The target was the phosphocarrier protein HPr.

HPr sequence: MATRNLVINDPVGIHARPAAMFAQAVTASGQTVTIAKEGGNAVPAGSILSIMGLGIKQGDTVVINVEGDNAEAVADNLANILVNAE

Starting antibody Fv, numbered sequentially along each chain: VH: EVQLVESGGVVVQPGGSLRLSCAASGFNIINSLVSWVRQAPGKGLEWVSLIVVEAGTTYYADSVKGRFTISRDNSKNSLYLQMSSLRAEDTALYYCASTTDDEEYLATGAMDVWGKGTTVTVSS VL: DIQMTQSPSSLSASVGDRVTITCQASQVIHSYLNWYQQKPGKAPKLLIYDASKLQTGVPSRFSGSGSGTDFTFTISSLQPEDIATYYCQQGDSERSTFGPGTKVDIK

Computed backbone of the complex, before any changes:
Amino acid sequence: MATRNLVINDPVGIHARPAAMFAQAVTASGQTVTIAKEGGNAVPAGSILSIMGLGIKQGDTVVINVEGDNAEAVADNLANILVNAE
Amino acid sequence: EVQLVESGGVVVQPGGSLRLSCAASGFNIINSLVSWVRQAPGKGLEWVSLIVVEAGTTYYADSVKGRFTISRDNSKNSLYLQMSSLRAEDTALYYCASTTDDEEYLATGAMDVWGKGTTVTVSS
Amino acid sequence: DIQMTQSPSSLSASVGDRVTITCQASQVIHSYLNWYQQKPGKAPKLLIYDASKLQTGVPSRFSGSGSGTDFTFTISSLQPEDIATYYCQQGDSERSTFGPGTKVDIK
């Protein structure tokens, strides 16, 4: 199991395009992944609707949890997607 | 057969309030994004609001923020647009439109299901 | 907000003509651009999503292309039933915006 905490710096937060990119990478990984707003309930990270429903804004901290054989590498890749999405 | 039906549009005075309904059939509205889109007479389409139905997360156009509230009733497979402090420029045909839970539609914000609209007239 | 423009505002063409409509976004929206047809007195209908993907049941004479800020919608052979107003719409942000529309008539 791997965990990543990161602060979202995008002025719009996590909107439809970053949510779609993230969910696609989760699905491609074949791993069990959840995402949460810090202090909130985790949601399935392969669901664009669930990610959008978190309402993540600039300055929020998100928590990514990955379970599986390649959890550390998958967690790094997923964190980079959110950092690089703008 | 997938369908959205709007209702509740009437003539109302400036400063008045009105609640519009959007009822879904043939699919679970909880599994969609739903927008309200309006069209003033002879004019183009204007996005008004959006809800991520399951989570209840909402967004509003600046022109209506603070005056309009979108809400849901999952037991009736329905959404509502509560409008207050109505102005003449709110006169329009109001549509509800949904984005089906599909990766390509969600990523692009495509609205693949539309209702027929309900007419709101704000007139003194 | 992302501003959308369309050209031309209206056009008249003959049956069988190729019709081209352009849409421009005020900032990069990648391919997240959709096209709708609205016939007089009817609700809008989705034709093209993701810039170029044809919605199920839409005739193949309709097509779309472009990315970034510049997008094109084409009717390869205009038919009488294509009399409508056509709108582009960006979905890159939750605060979606529509173009002003292009009215297409038969002359």
């Amino acid at each position: 199991m791997a965990t990543r905490n990161l602060v979202i710096n995008d002025p719009v937060g996590i909107h439809a395009r970053p949510a779609a990119m993230f969910a696609q990478a989760v699905t491609a990984s074949g791993q069990t992944v959840t995402i949460a707003k810090e202090g909130g309930n985790a949601v399935p990270a392969g669901s664009i609707l669930s990610i959008m429903g978190l309402g993540i804004k600039q300055g929020d901290t998100v928590v990514i949890n990955v379970e599986g054989d390649n959890a550390e590498a998958v967690a790094d890749n997923l964190a980079n997607i959110l950092v690089n999405a703008e | 057969e997938v369908q959205l039906v709007e209702s509740g549009g009437v003539v109302v005075q400036p400063g008045g309030s009105l609640r519009l309904s959007c009822a879904a059939s043939g699919f679970n509205i909880i599994n969609s994004l739903v927008s309200w889109v309006r069209q003033a007479p002879g004019k183009g389409l204007e996005w008004v609001s959006l809800i991520v139905v399951e989570a209840g997360t909402t967004y509003y156009a600046d022109s209506v923020k603070g005056r309009f509230t979108i809400s849901r009733d999952n037991s009736k497979n329905s959404l509502y647009l509560q409008m207050s402090s109505l102005r003449a420029e709110d006169t329009a045909l109001y549509y509800c439109a949904s984005t089906t839970d599909d990766e390509e539609y969600l990523a692009t914000g495509a609205m693949d299901v539309w209702g027929k609209g309900t007419t709101v007239t704000v007139s003194s | 907000d992302i501003q959308m423009t369309q050209s031309p505002s209206s056009l008249s063409a003959s049956v069988g003509d190729r019709v081209t409509i352009t849409c421009q976004a005020s900032q990069v929206i990648h391919s997240y651009l959709n096209w709708y047809q609205q016939k007089p007195g009817k609700a809008p209908k989705l034709l093209i999503y993701d810039a170029s993907k044809l919605q199920t049941g839409v005739p193949s004479r309709f097509s779309g292309s472009g990315s970034g800020t510049d997008f094109t919608f084409t009717i390869s052979s205009l038919q009488p039933e294509d009399i409508a107003t056509y709108y582009c719409q960006q979905g890159d942000s939750e605060r979606s915006t529509f173009g002003p529309g292009t009215k297409v008539d038969i002359k």

All structures and outcomes here were computed, and none was tested in the lab.

The first mutant, VH S32R with VH L106G, was a large predicted regression from the starting design. VH S32 had only grazed HPr L49, but VH L106 in CDR-H3 had rested against the helical residues HPr I48 and L49. The mutant could not be placed reliably on the target. Stripping a leucine from a hydrophobic patch was a plausible cause, though the new arginine may have contributed.

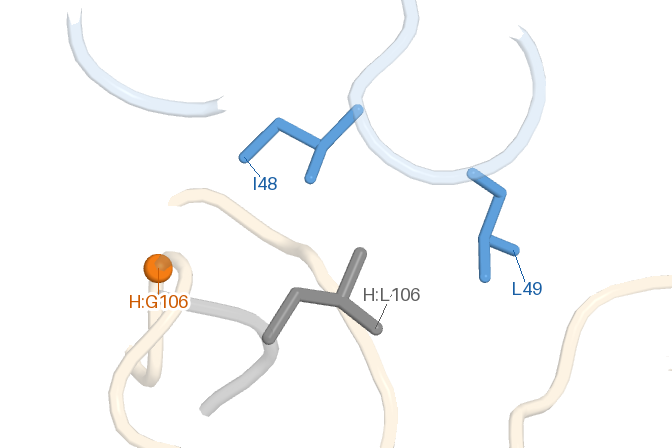
VH L106G overlaid on the starting pose, with the old side chain in gray, the new residue in orange, and HPr I48 and L49 in blue. The close-ups each come from a single predicted structure, whose polar contacts are dashed; the text follows the consensus of the predictions, so the two can differ.

The predicted effect of VH E103Y with VH L106R was much weaker binding. Both original residues had leaned on HPr I48, with the leucine also covering HPr L49. Again no trustworthy pose emerged, so I could only infer that a charged arginine suited this greasy surface poorly.

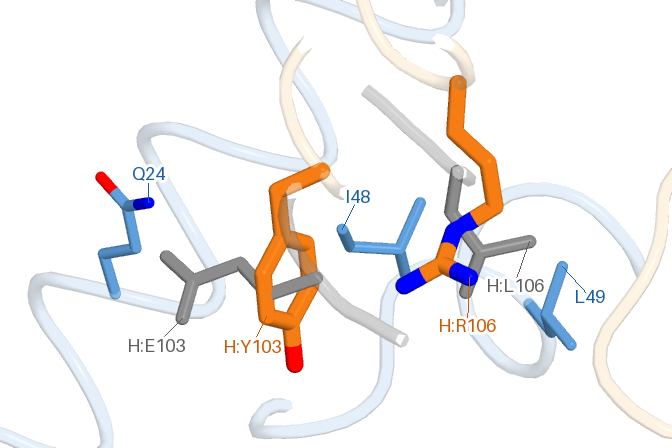
VH E103Y and VH L106R with HPr Q24, I48 and L49.

Given VL H30Y, the binder was expected to bind about as well as before. Histidine and tyrosine at this CDR-L1 position both lay against HPr R17, suggesting that either ring could do the job. The starting design remained the current lead.

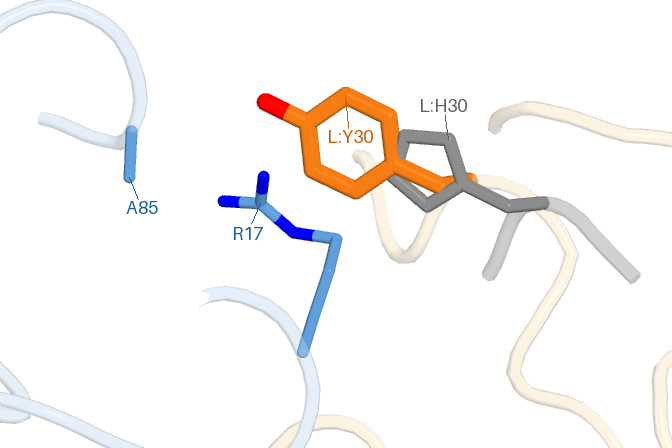
VL H30Y with HPr R17 and A85.

Once VL Y32S was made, the modelled grip tightened, and this mutant became the current lead. The CDR-L1 tyrosine had packed against HPr R17, whereas serine hydrogen-bonded to it. The arginine also gained a hydrogen bond from VL S31 and switched its salt bridge from VL D92 to VL D50. Removing the bulky ring apparently let it settle among better polar partners.

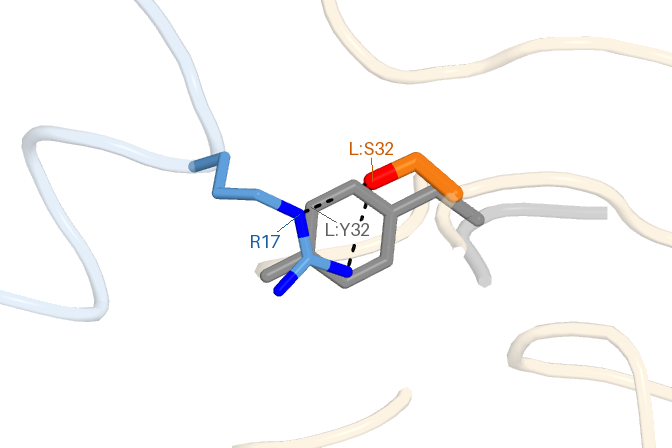
VL Y32S beside HPr R17.

VH A107G with VL I29T was a large computed step back from the current lead. Alanine and glycine alike only skimmed HPr A16, R17 and A20, and neither residue at VL 29 made lasting contact with the target. However, VH E103 lost its hold on HPr Q24 and I48, including a hydrogen bond to the glutamine. The damage looked indirect, perhaps from a floppier CDR-H3 or a less well supported CDR-L1.

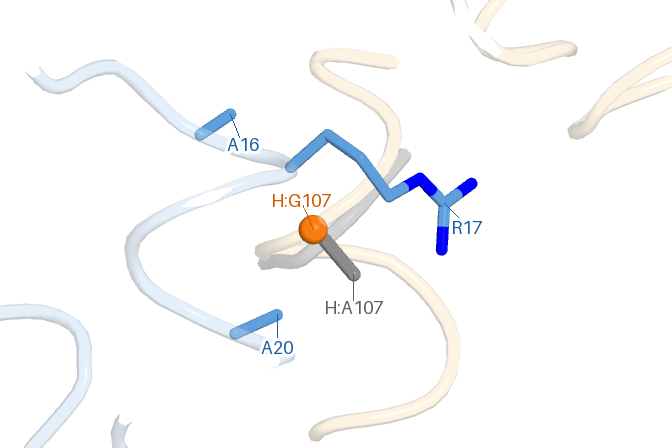
VH A107G with HPr A16, R17 and A20.

The expected result of VH A55P with VH L106F was far weaker binding. VH A55 in CDR-H2 had sat against HPr G53, and the leucine against HPr I48 and L49, but the mutant had no dependable pose. Proline restricts the backbone and phenylalanine needs more room than leucine, so either could have spoiled a close fit.

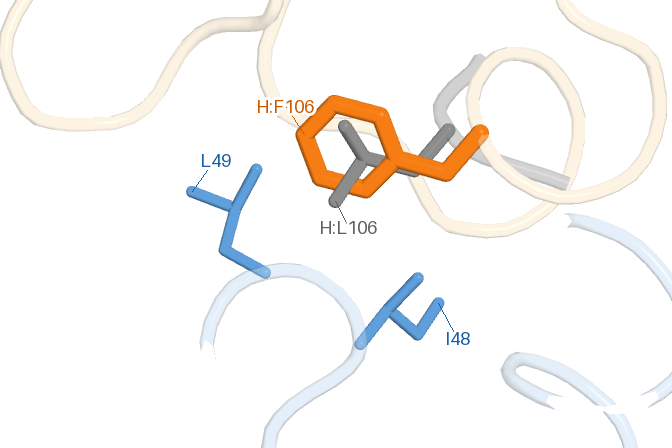
VH L106F with HPr I48 and L49.

With VH D101S and VH L106I, the binder was predicted to bind worse. Isoleucine still covered HPr I48 and L49, but serine gave up the aspartate's contact with HPr L49, and VH E103 came away from HPr Q24. Keeping VH 106 hydrophobic was thus not enough in this pair. The shorter serine or the differently branched isoleucine may have shifted the loop.

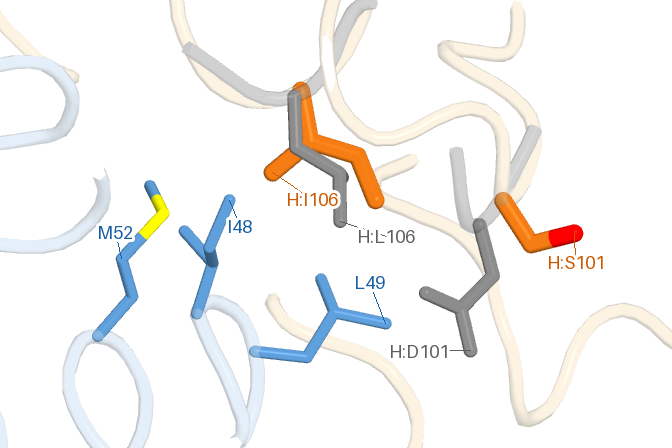
VH L106I and VH D101S with HPr I48, L49 and M52.

After VL S31I, the computed grip was about as tight as that of the current lead, and the replacement was not kept. A hydrogen bond to HPr R17 gave way to packing against the same residue, which VH A107 now also contacted. The added packing may have offset the lost bond.

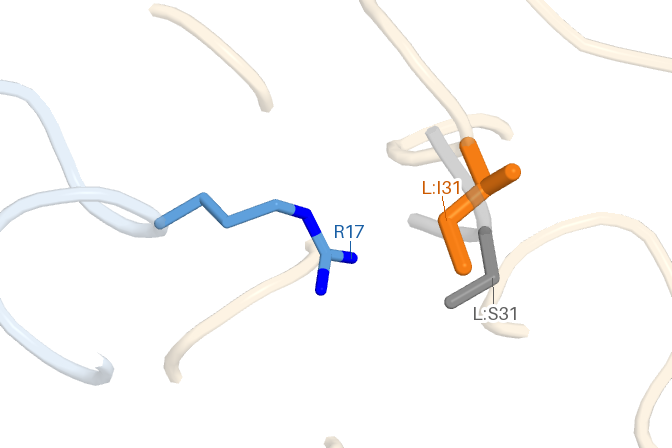
VL S31I beside HPr R17.

VH T57V with VL D92I was a predicted regression. Valine, lacking threonine's hydroxyl, touched HPr G53 and G55 but lost the hydrogen bond to the HPr G53 backbone. In CDR-L3, isoleucine kept the backbone hydrogen bond to HPr H15 and pressed against HPr R17, which lost its bonds to VL S31 and VL D50. Both sites traded polar interactions for nonpolar contact, and either trade could have been costly.

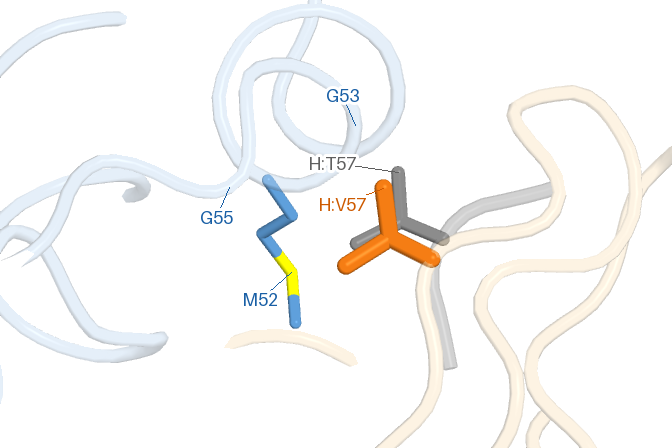
VH T57V with HPr M52, G53 and G55.

The modelled effect of VH V52I with VL E94Y was stronger binding, and both entered the current lead. VH I52 stayed on HPr M52 and G53, though without valine's contact with HPr L49. Where VL E94 had touched just HPr M52, tyrosine also lay against HPr H15 and A16 and hydrogen-bonded to the backbone of HPr I14 and A16. Nearby, VL D92 exchanged its backbone bond to HPr H15 for bonds to HPr A16. A ring with a polar tip seemed well suited to this mix of side chains and exposed backbone, but neither replacement was tried alone.

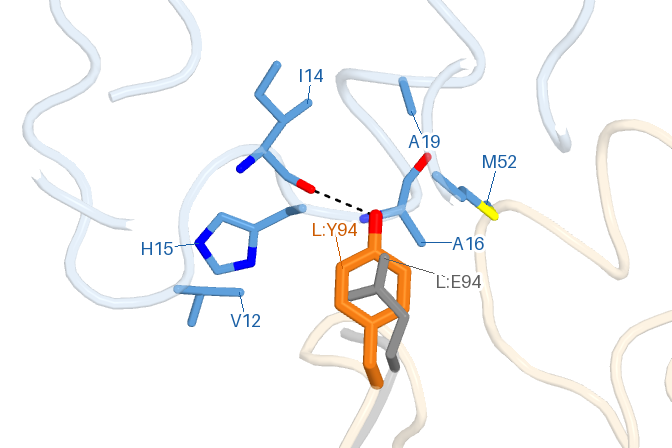
VL E94Y with HPr V12, I14, H15, A16, A19 and M52.

Given VL D92E, the binder was expected to bind less well. Aspartate had hydrogen-bonded to HPr H15 and to the backbone of HPr A16 and R17. Glutamate held on to HPr H15 only, and VL S93 lost touch with HPr V12. Since the charge was unchanged, the extra methylene probably made the side chain too long for this network at the start of the helix.

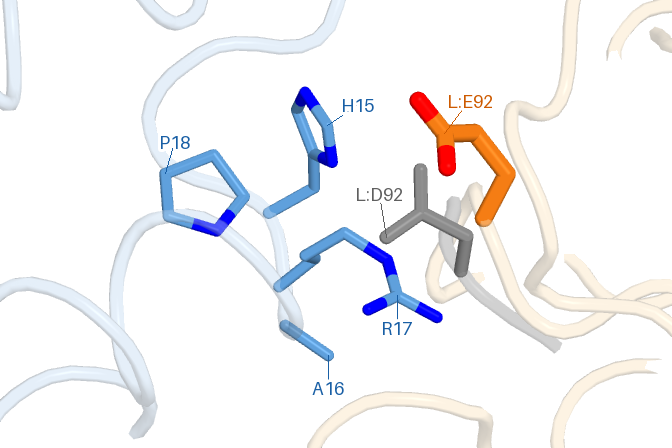
VL D92E with HPr H15, A16, R17 and P18.

Once VH A107V and VL Y94L were made, the predicted grip was looser than that of the current lead. Valine made firmer contact with HPr R17 than alanine had. Leucine kept HPr M52 but lost tyrosine's interactions with HPr I14, H15 and A16, while VL D92 also shed bonds to that stretch. This suggested that hydrophobicity alone could not stand in for the ring and hydroxyl, although the valine may have shared the blame.

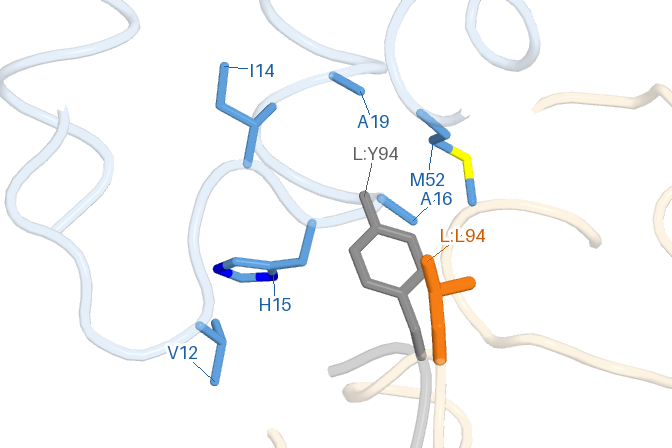
VL Y94L with HPr V12, I14, H15, A16, A19 and M52.

VH T108V with VH G109L was a computed improvement and became the current lead. VH 108 only brushed HPr R17 before and after, but leucine at VH 109 reached HPr A16, where glycine had made no stable contact. VH I52 picked up HPr L49, while VH L33 left HPr L49 and M52, and VH E103 left HPr I48. The leucine plausibly filled a nonpolar gap, though the pair may also have helped by reshaping CDR-H3.

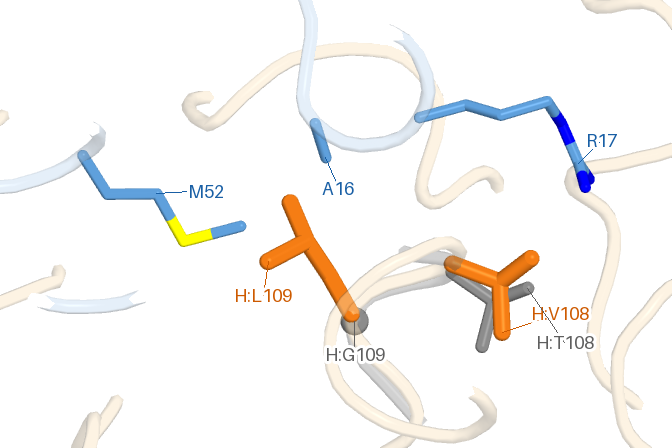
VH G109L and VH T108V with HPr A16, R17 and M52.

The expected effect of VH D101V with VL D92T was weaker binding. Valine preserved the contact with HPr L49. Threonine still touched HPr H15, but the hydrogen bonds to HPr H15 and A16 disappeared, as did the contact between VL S93 and HPr V12. The visible losses were thus in VL, consistent with the earlier sensitivity of VL D92.

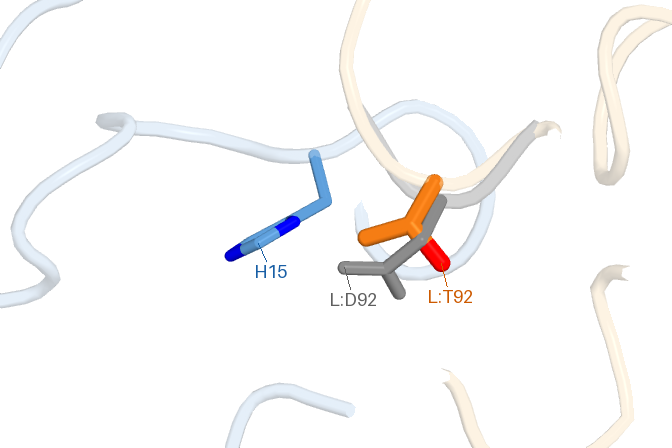
VL D92T beside HPr H15.

With VH L109K, the binder was predicted to bind far worse. Lysine reached HPr A16 just as leucine had, and VH E103 and VL Y94 even gained interactions, so the contacts did not explain the drop. My inference was that this site buried the lysine's charge without offering it a partner.

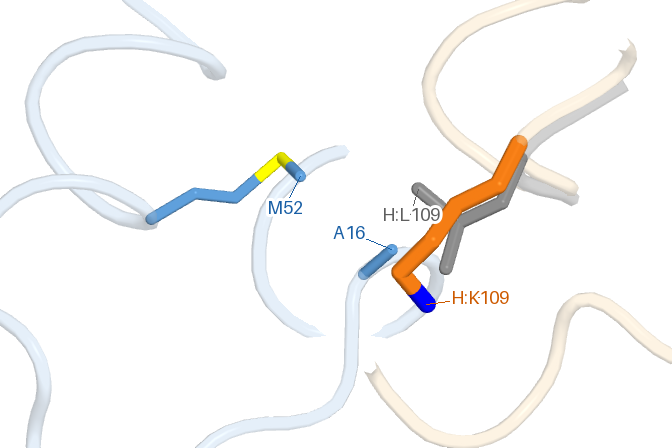
VH L109K with HPr A16 and M52.

After VH L106K and VL S32F, the modelled grip was much looser. Lysine still lay across HPr I48 and L49, but brought a charge to that nonpolar patch, and VH D101 lost contact with HPr L49. Phenylalanine packed against HPr R17, which lost its hydrogen bonds to VL S32 and VL S31. Either change could have hurt, and new packing by VH L33 and VH A107 did not make up the difference.

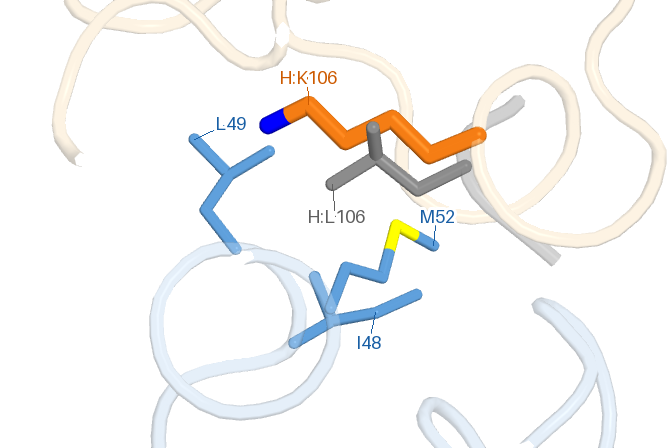
VH L106K with HPr I48, L49 and M52.

VH I52V with VL G91K was a large predicted regression from the current lead. Valine contacted HPr L49, M52 and G53 as isoleucine had, and VL 91 still only grazed HPr A16. Yet VH L106 came off HPr I48 and L49, and VH D101 off HPr L49. Because valine had served at VH 52 in earlier leads, I suspected that the bulky lysine displaced CDR-H3, though the pair could not prove it.

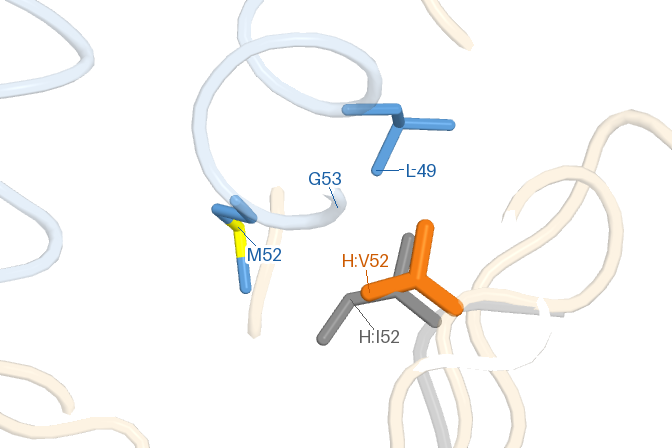
VH I52V with HPr L49, M52 and G53.

The best design overall carried VH V52I, VH T108V, VH G109L, VL Y32S and VL E94Y. It was predicted to bind far better than the starting Fv, and its interface was modelled with confidence.

Final sequence: VH: EVQLVESGGVVVQPGGSLRLSCAASGFNIINSLVSWVRQAPGKGLEWVSLIIVEAGTTYYADSVKGRFTISRDNSKNSLYLQMSSLRAEDTALYYCASTTDDEEYLAVLAMDVWGKGTTVTVSS VL: DIQMTQSPSSLSASVGDRVTITCQASQVIHSSLNWYQQKPGKAPKLLIYDASKLQTGVPSRFSGSGSGTDFTFTISSLQPEDIATYYCQQGDSYRSTFGPGTKVDIK

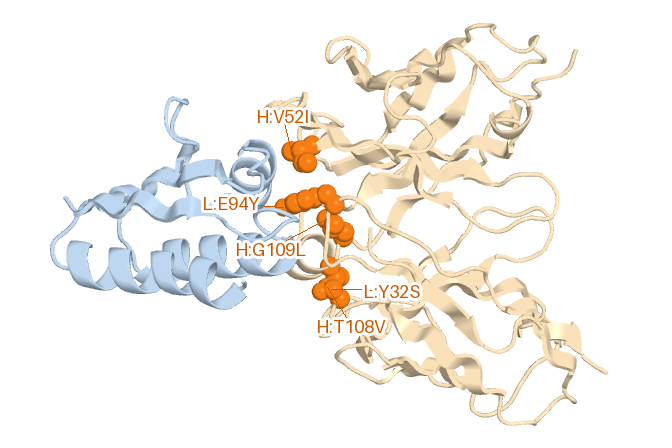
The whole final complex, with HPr in pale blue, the binder in pale orange, and side chains that differ from the start as orange spheres.

Taken together, the predictions favored aliphatic side chains over HPr's nonpolar surface: VH L106 on HPr I48 and L49, VH I52 on HPr L49, M52 and G53, and VH L109 on HPr A16. Every mutant that replaced VH L106 fared worse, although each carried a second replacement. Around that patch, the best model had VH D101 against HPr L49, with hydrogen bonds from VH T57 to the HPr G53 backbone and from VH E103 to HPr Q24.

At HPr R17, the predictions favored a small polar serine over an aromatic ring at VL 32, with VL D50 supplying the opposite charge. VL 30 and VL 31 each tolerated the one replacement tried. Near HPr H15 and A16, the preferred residues were a short aspartate at VL 92 and, less certainly, a tyrosine at VL 94, which in the final model retained only its contact with HPr M52. The things to avoid, by these predictions, were positive charge at VH 109 and probably at VH 106 and VL 91, a longer or uncharged side chain at VL 92, and replacements that pulled CDR-H3 away from HPr Q24 or lifted VH L106 off its hydrophobic patch.